Side-chain replacements in a minibinder against regulator of microtubule dynamics protein 3

The target was regulator of microtubule dynamics protein 3, represented by a sequence that may cover a single domain: CCFPPRYAVLCGQLAEHESIQRRIQSGFSFKEHVDKAIALQPENPMAHFLLGRWCYQVSHLSWLEKKTATALLESPLSATVEDALQSFLKAEELQPGFSKAGRVYISKCYRELGKNSEARWWMKLALELPDVTKEDLALQKDLEELEVILGD

The site combined two stretches of the target, one near the start of the chain and one further along, where a helix presented tryptophan, leucine and lysine side chains.

The starting design was a minibinder of 94 residues: SHPKLARLRELARKFEAGEGSDADVKEALDLAFQVIDEFESPGVAKRDKAMLQALFDALVEDGKTTSPAEKAANQTEFAMMLLKIAMAIIARNQ

Predicted complex (target, then binder):
Amino acid sequence: CCFPPRYAVLCGQLAEHESIQRRIQSGFSFKEHVDKAIALQPENPMAHFLLGRWCYQVSHLSWLEKKTATALLESPLSATVEDALQSFLKAEELQPGFSKAGRVYISKCYRELGKNSEARWWMKLALELPDVTKEDLALQKDLEELEVILGD
Amino acid sequence: SHPKLARLRELARKFEAGEGSDADVKEALDLAFQVIDEFESPGVAKRDKAMLQALFDALVEDGKTTSPAEKAANQTEFAMMLLKIAMAIIARNQ
């Protein structure tokens, strides 16, 4: 059973969860734009990377974030780590090496799925690329954590 | 130094330590209701409490089918939200 939309707005205003609510609404709008970009240019690697990132974020929502999203959107958001991985791998297929951040995400997805050999392989491929974008730099700590966990 | 806020902080610490119970979640909700009733107009209070009650009911229902660790994590997140709501209400009325 869904919360009415006005209750979701109120929850966001009262609990400093306004940032969660704004992120959820922005994420929904973002998803619509990414879907349109893929429909117009299905071989655009950036669009598939962005879809992967969206799926990854949705797969990691907390209980409260999911309940807020259900109330706000009157349906649950649904995406898995497998969904994210598929999108990131599609972006790599279309243009190998176009994104260091994409390779970091692929490694994270494989690790979370328990596929450590694959995660290690993609971690090494990510390390071969220079930091170019702000997101590459933002993921540097994630890459360092992967190195500790996966070894080598 | 609001005593209901102090109790809510204590309950939140209990959940963060992995020591919170179903009864502690209910106490936290009741304390949040009392803070809302103390500072908000009757219409706003009725609306806010209805929303929090619906979330609490969802928490209880989800707890029937989740692992003990997941249930505890969800209860902690709910208790922290209640504390933040109470803090915001009290801060606005000082």

Every structure and outcome here was computed rather than measured, with each replacement judged from its predicted interface.

The binder met the target with its third and fourth helices. Binder residues Leu59, Asp62, Asn74, Glu77 and Phe78 gathered around target Trp63, while binder Met81 lay against target His17 and Leu64. Binder Asp48, Met51 and Ile85 between them touched target Tyr7, Leu10 and Leu14. Each variant was made from the running best, which at first was this design.

Variant 1. Ala54→Lys put a long, positively charged side chain on helix 3, where the alanine had made no consistent contact with the target. On a quick pass, the prediction was that it helped binding. The lysine only grazed target Ala71, but the binder shifted, bringing its Met51 against target Ala71 and its Leu55 against target Lys67, while its Glu77 lost a hydrogen bond to the target's Trp63 backbone. The benefit may have come from this repositioning. Lys54 was carried forward.

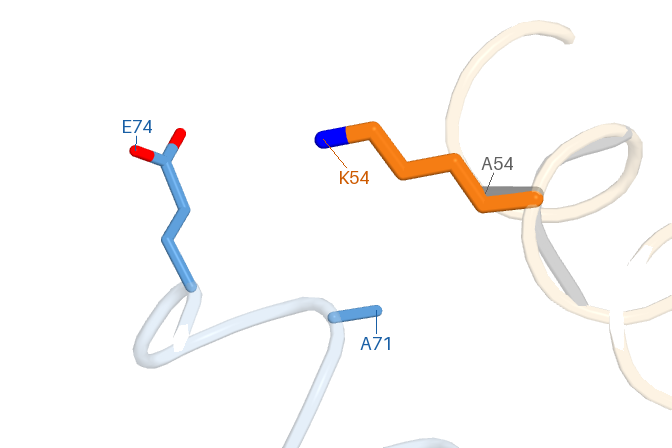
Ala54→Lys near target Ala71 and Glu74, with the old binder laid onto the new pose, the old side chain gray, the new one orange and target residues blue. Here and below, any dashes link polar atoms that lie close in one sampled model; the discussion ignores those that don't recur across predictions.

Variant 2. Ile85→Asp placed a carboxylate on helix 4, where the isoleucine had rested against target Leu14. With this replacement, the running best was predicted to be outperformed. The binder moved, and Asp85 settled against target Ala15, Glu16 and His17, hydrogen bonding to the backbone of the latter two and to the His17 side chain. A target helix began here, and the exposed backbone NH groups of a helix's first turn are natural partners for aspartate, which probably explained the gain. Asp85 was kept.

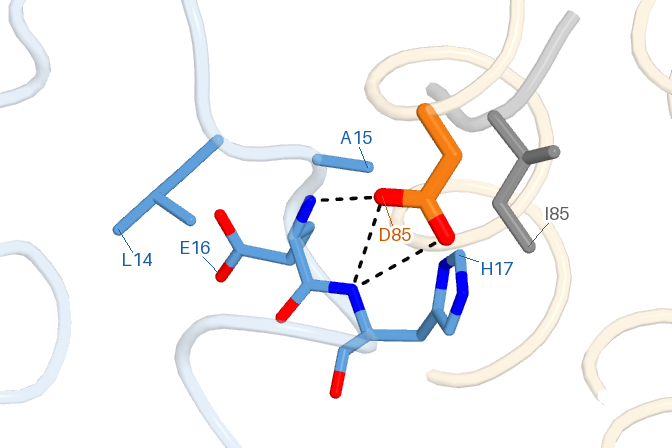
Ile85→Asp with target Leu14, Ala15, Glu16 and His17.

Variant 3. Asn74→Ile exchanged a small amide on helix 4, which had touched target Trp63, for a branched hydrocarbon. Compared with the running best, this binder showed a large loss of predicted affinity. Ile74 still touched the tryptophan, but the pose changed. Its branched shape may have fitted poorly beside the ring, though the contacts alone did not explain the loss. Asn74 stayed.

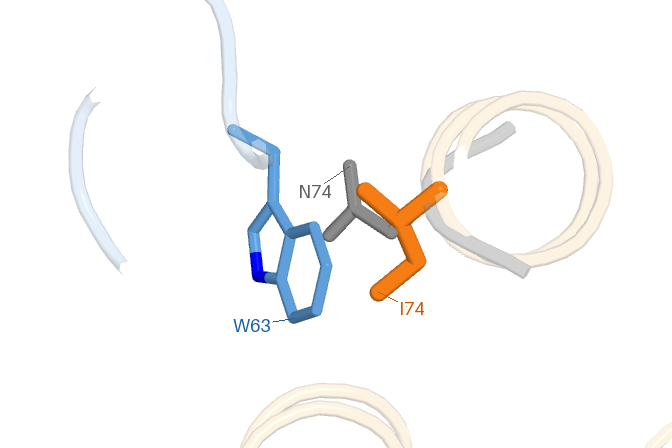
Asn74→Ile beside target Trp63.

Variant 4. Leu59→Phe introduced an aromatic ring on helix 3, where the leucine had leaned on target Trp63. The Phe59 form was modelled as gripping the target about as tightly as the running best. It met the same tryptophan, suggesting that either hydrophobic side chain covered it adequately and that the ring added little. Leu59 was retained.

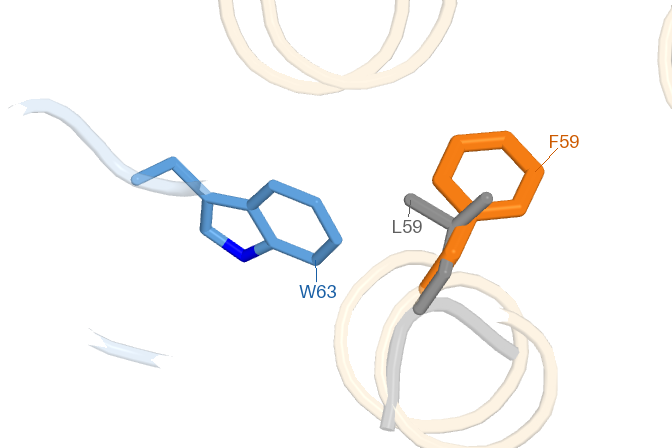
Leu59→Phe beside target Trp63.

Variant 5. Glu77→Lys reversed a charge on helix 4. The glutamate had lain against target Leu64 and hydrogen bonded to its backbone and to target Ser62. In the prediction, the replacement seemed to hurt binding badly, and the binder could not be placed with confidence. A lysine side chain cannot accept hydrogen bonds as a carboxylate does, so an anchor was probably lost. Glu77 stayed.

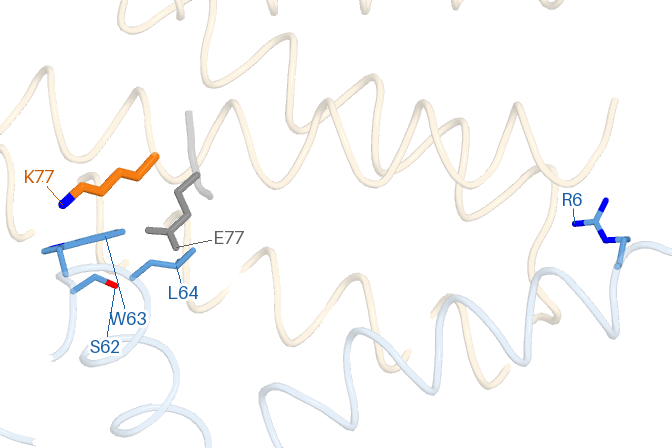
Glu77→Lys with target Arg6, Ser62, Trp63 and Leu64.

Variant 6. Asp62→Glu lengthened an acid on helix 3 that had formed a hydrogen bond with target Trp63 and a salt bridge with target Lys67. The running best was expected to remain the better binder. Glu62 preserved both interactions and also pressed against the tryptophan. The binder shifted, its Met51 reaching target Gln21 and its Lys84 and Ala88 reaching target His17. The extra length may have forced a less favorable fit despite these added contacts. Asp62 was retained.

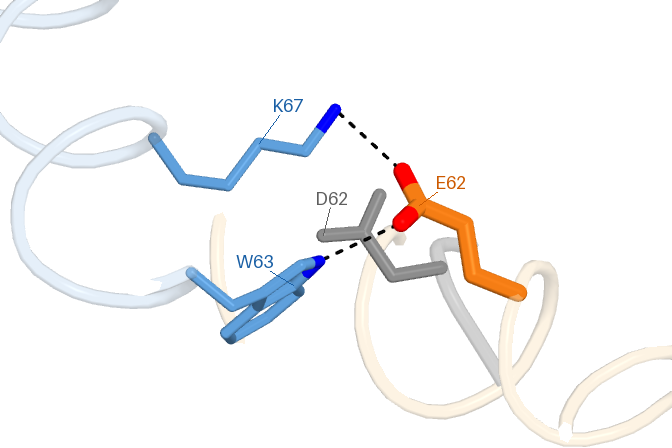
Asp62→Glu with target Trp63 and Lys67.

Variant 7. Arg47→Lys swapped one positive side chain for another on helix 3, where the arginine had no stable partner on the target. Relative to the running best, computed affinity fell sharply. No reliable pose emerged, and the arginine's contacts at this stage offered no explanation. Arg47 stayed.

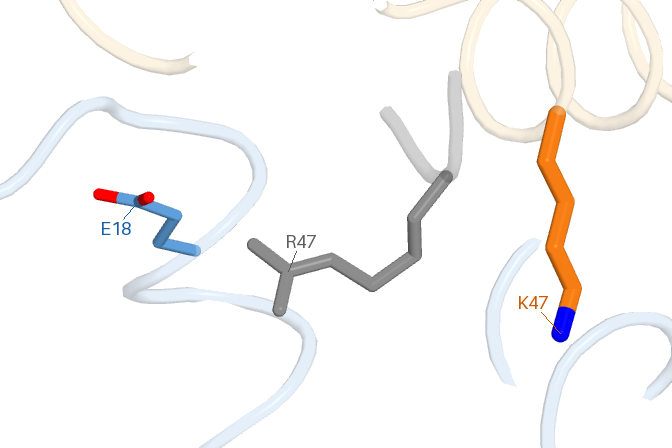
Arg47→Lys near target Glu18, with the variant laid onto the earlier design's pose.

Variant 8. Asp48→Glu extended an acid on helix 3 that had sat near the similarly charged target Glu18. The Glu48 form was predicted to hold the target about as firmly as the running best. It remained near Glu18, and binder Asp85 now lay close to another acid, target Glu16. A longer side chain with the same charge presumably did nothing to ease any repulsion. Asp48 was retained.

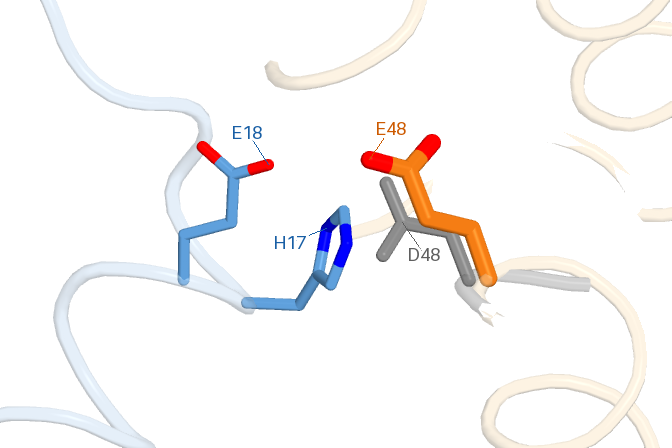
Asp48→Glu with target His17 and Glu18.

Variant 9. Asp62→Tyr put a large, neutral ring in place of the helix 3 acid that had bonded to target Trp63 and Lys67. The modelling suggested severe harm to binding and left the binder's position uncertain. Tyrosine could not form the salt bridge, and its bulk probably suited this spot even less than glutamate's extra length had. The variant was set aside.

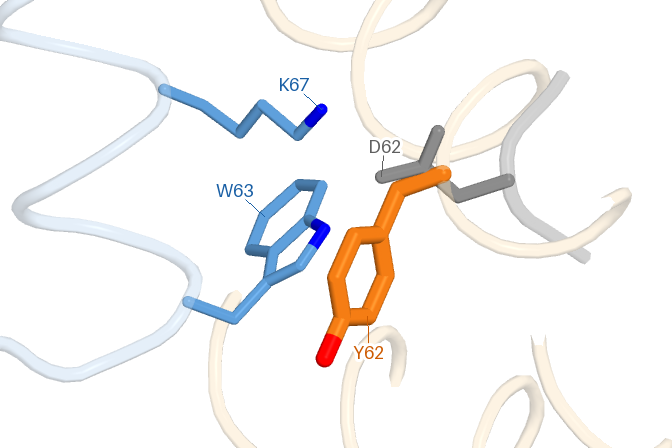
Asp62→Tyr with target Trp63 and Lys67, the variant overlaid on the earlier design's pose.

Variant 10. Arg92→Tyr changed a residue near the end of helix 4 that had hydrogen bonded to the backbone of target Gln13 and formed a salt bridge with target Glu18. The running best was predicted to be roughly matched. Tyr92 made no lasting contact with the target, so the arginine's interactions were probably worth little, as is common for polar contacts exposed to water. Arg92 remained.

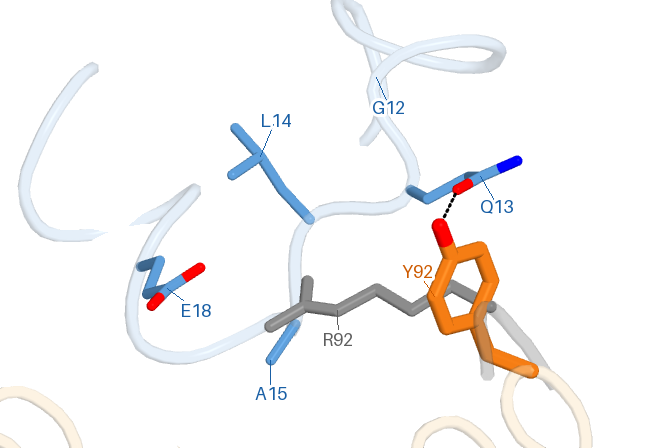
Arg92→Tyr with target Gly12, Gln13, Leu14, Ala15 and Glu18.

Variant 11. Glu77→Leu substituted a hydrophobic side chain for the helix 4 carboxylate that had bonded to target Ser62 and the Leu64 backbone. Against the running best, this binder showed a steep drop in modelled affinity. Leu77 still touched target Leu64, but the hydrogen bonds were gone and the pose moved. Together with the lysine variant, this suggested that the position depended on accepting hydrogen bonds. Glu77 was retained.

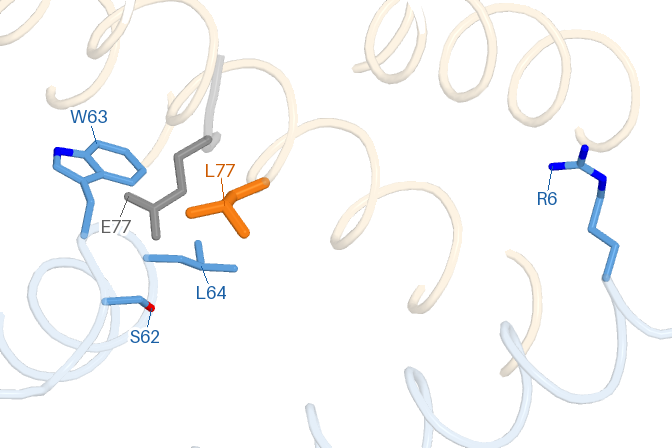
Glu77→Leu with target Arg6, Ser62, Trp63 and Leu64.

Variant 12. Ala88→Leu enlarged a helix 4 residue that had only brushed target Ala15. The Leu88 form was predicted to grip the target more tightly than the running best. The leucine lay against both Gln13 and Ala15 in the target's loop, probably filling space that alanine's methyl group could not reach. Leu88 was carried forward with Lys54 and Asp85.

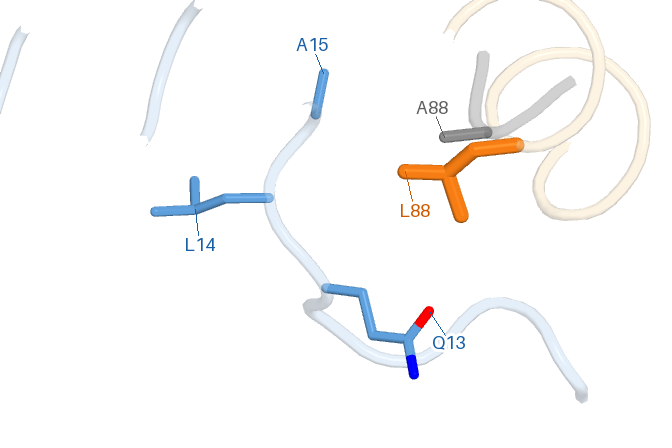
Ala88→Leu with target Gln13, Leu14 and Ala15.

Variant 13. Asp62→Glu was made in the binder now carrying Leu88, where the aspartate still bonded to target Trp63 and Lys67. The computed result pointed to much weaker binding. Glu62 kept both bonds, and binder Leu88 gained contact with target Leu14. However, binder Asp48 lost its hydrogen bond and packing with target His17, and binder Ala58 parted from target Lys67. Accommodating the longer acid seemed to disturb the fit elsewhere along helix 3. Asp62 stayed.

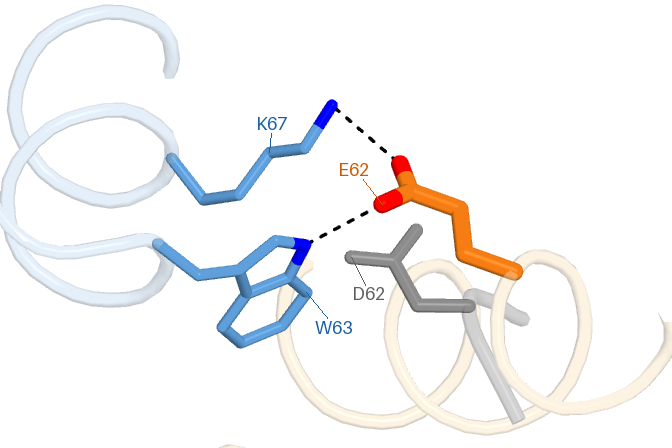
Asp62→Glu beside target Trp63 and Lys67.

Variant 14. Asp85→Gly removed the helix 4 side chain that had nestled against target Ala15 and Glu16 and hydrogen bonded to Glu16 and His17. The running best was expected to be by far the better binder. Gly85 merely skimmed target Gly12, and in the altered pose binder Asp48 lost target His17 while binder Met81 lost target Glu16. Losing the hydrogen bonds probably outweighed any relief of repulsion from Glu16, and glycine may also have loosened the helix. Asp85 remained.

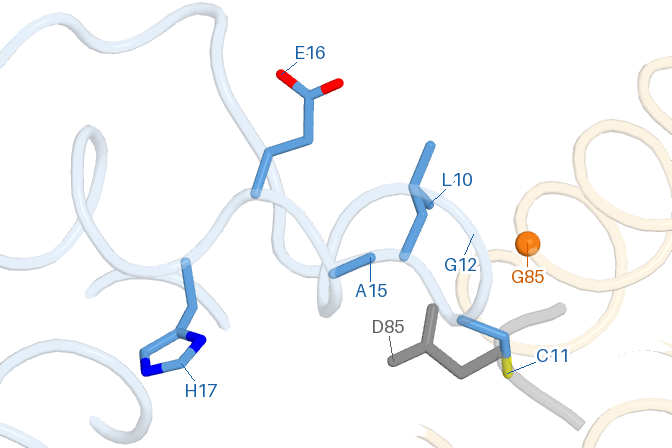
Asp85→Gly with target Leu10, Cys11, Gly12, Ala15, Glu16 and His17.

Variant 15. Glu77→Lys was made in the Leu88 binder, whose glutamate still engaged target Ser62 and Leu64. In comparison to the running best, predicted affinity was far lower. Once more no trustworthy pose was found, suggesting that the added packing at binder position 88 could not make up for the missing carboxylate. The variant was dropped.

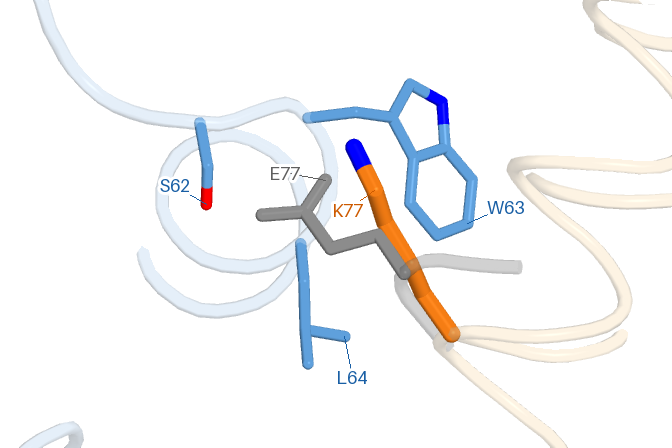
Glu77→Lys with target Ser62, Trp63 and Leu64.

Variant 16. Asp85→Met put a flexible, hydrophobic side chain where the aspartate had capped the target helix at Glu16 and His17. The Met85 form was modelled as gripping far less tightly than the running best. The methionine found no regular partner, and as the binder moved, its Asp48 stopped packing against target His17 and its Met81 left target Glu16 and His17. Like isoleucine and glycine, methionine lacked side-chain oxygens to cap the helix, the likely cause. Asp85 was retained.

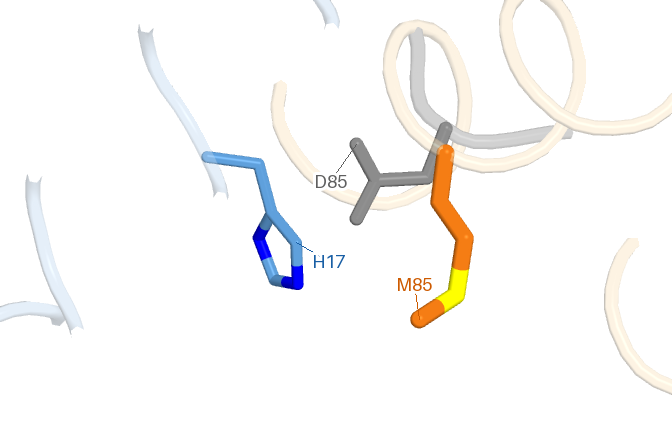
Asp85→Met near target His17, with the old binder laid onto the new pose.

Variant 17. Asn93→Ser shortened a polar residue at the end of helix 4 that had no persistent contact with the target. On a quick pass, the prediction looked about neutral for binding. Serine likewise stayed clear of the target, so the position probably lay outside the interface. Asn93 remained.

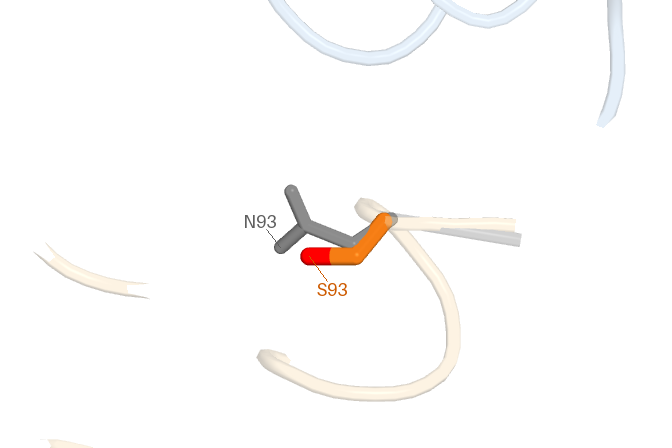
Asn93→Ser, with the old binder laid onto the new pose and no target residue near enough to draw.

The best design overall carried Ala54→Lys, Ile85→Asp and Ala88→Leu: SHPKLARLRELARKFEAGEGSDADVKEALDLAFQVIDEFESPGVAKRDKAMLQKLFDALVEDGKTTSPAEKAANQTEFAMMLLKDAMLIIARNQ

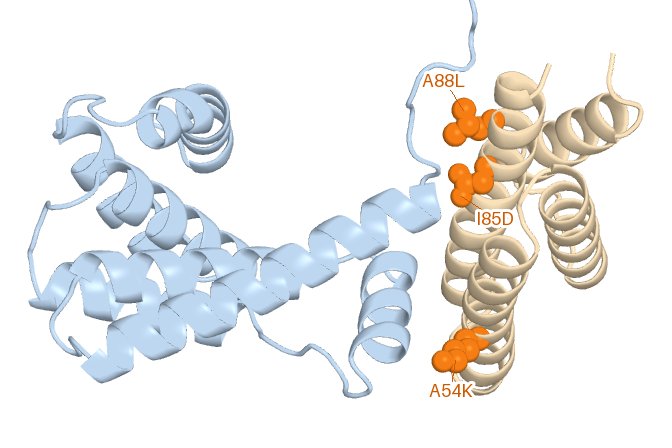
The whole final complex, with the target pale blue, the binder pale orange and the side chains that differ from the start as orange spheres.

This design was predicted to bind far better than the start, and its interface was modelled with confidence. In it, binder Arg47 formed a salt bridge with target Glu18, a possible clue to why lysine had fared poorly there.

The predictions favored a binder with three acidic anchors: Asp85 at target Glu16 and His17, Glu77 at target Ser62 and the Leu64 backbone, and the short Asp62 at target Trp63 and Lys67. Around these, they favored leucine over alanine at binder position 88, against the target loop, and lysine over alanine at 54, perhaps for its effect on the pose. Leucine or phenylalanine served at binder position 59. Binder Met51, Leu55, Ala58 and Met81 supplied further packing but were never varied, and the replacements tried at 48, 92 and 93 mattered little. The predictions argued against removing any anchoring carboxylate, lengthening the binder's Asp62, or exchanging its Asn74 for isoleucine or its Arg47 for lysine.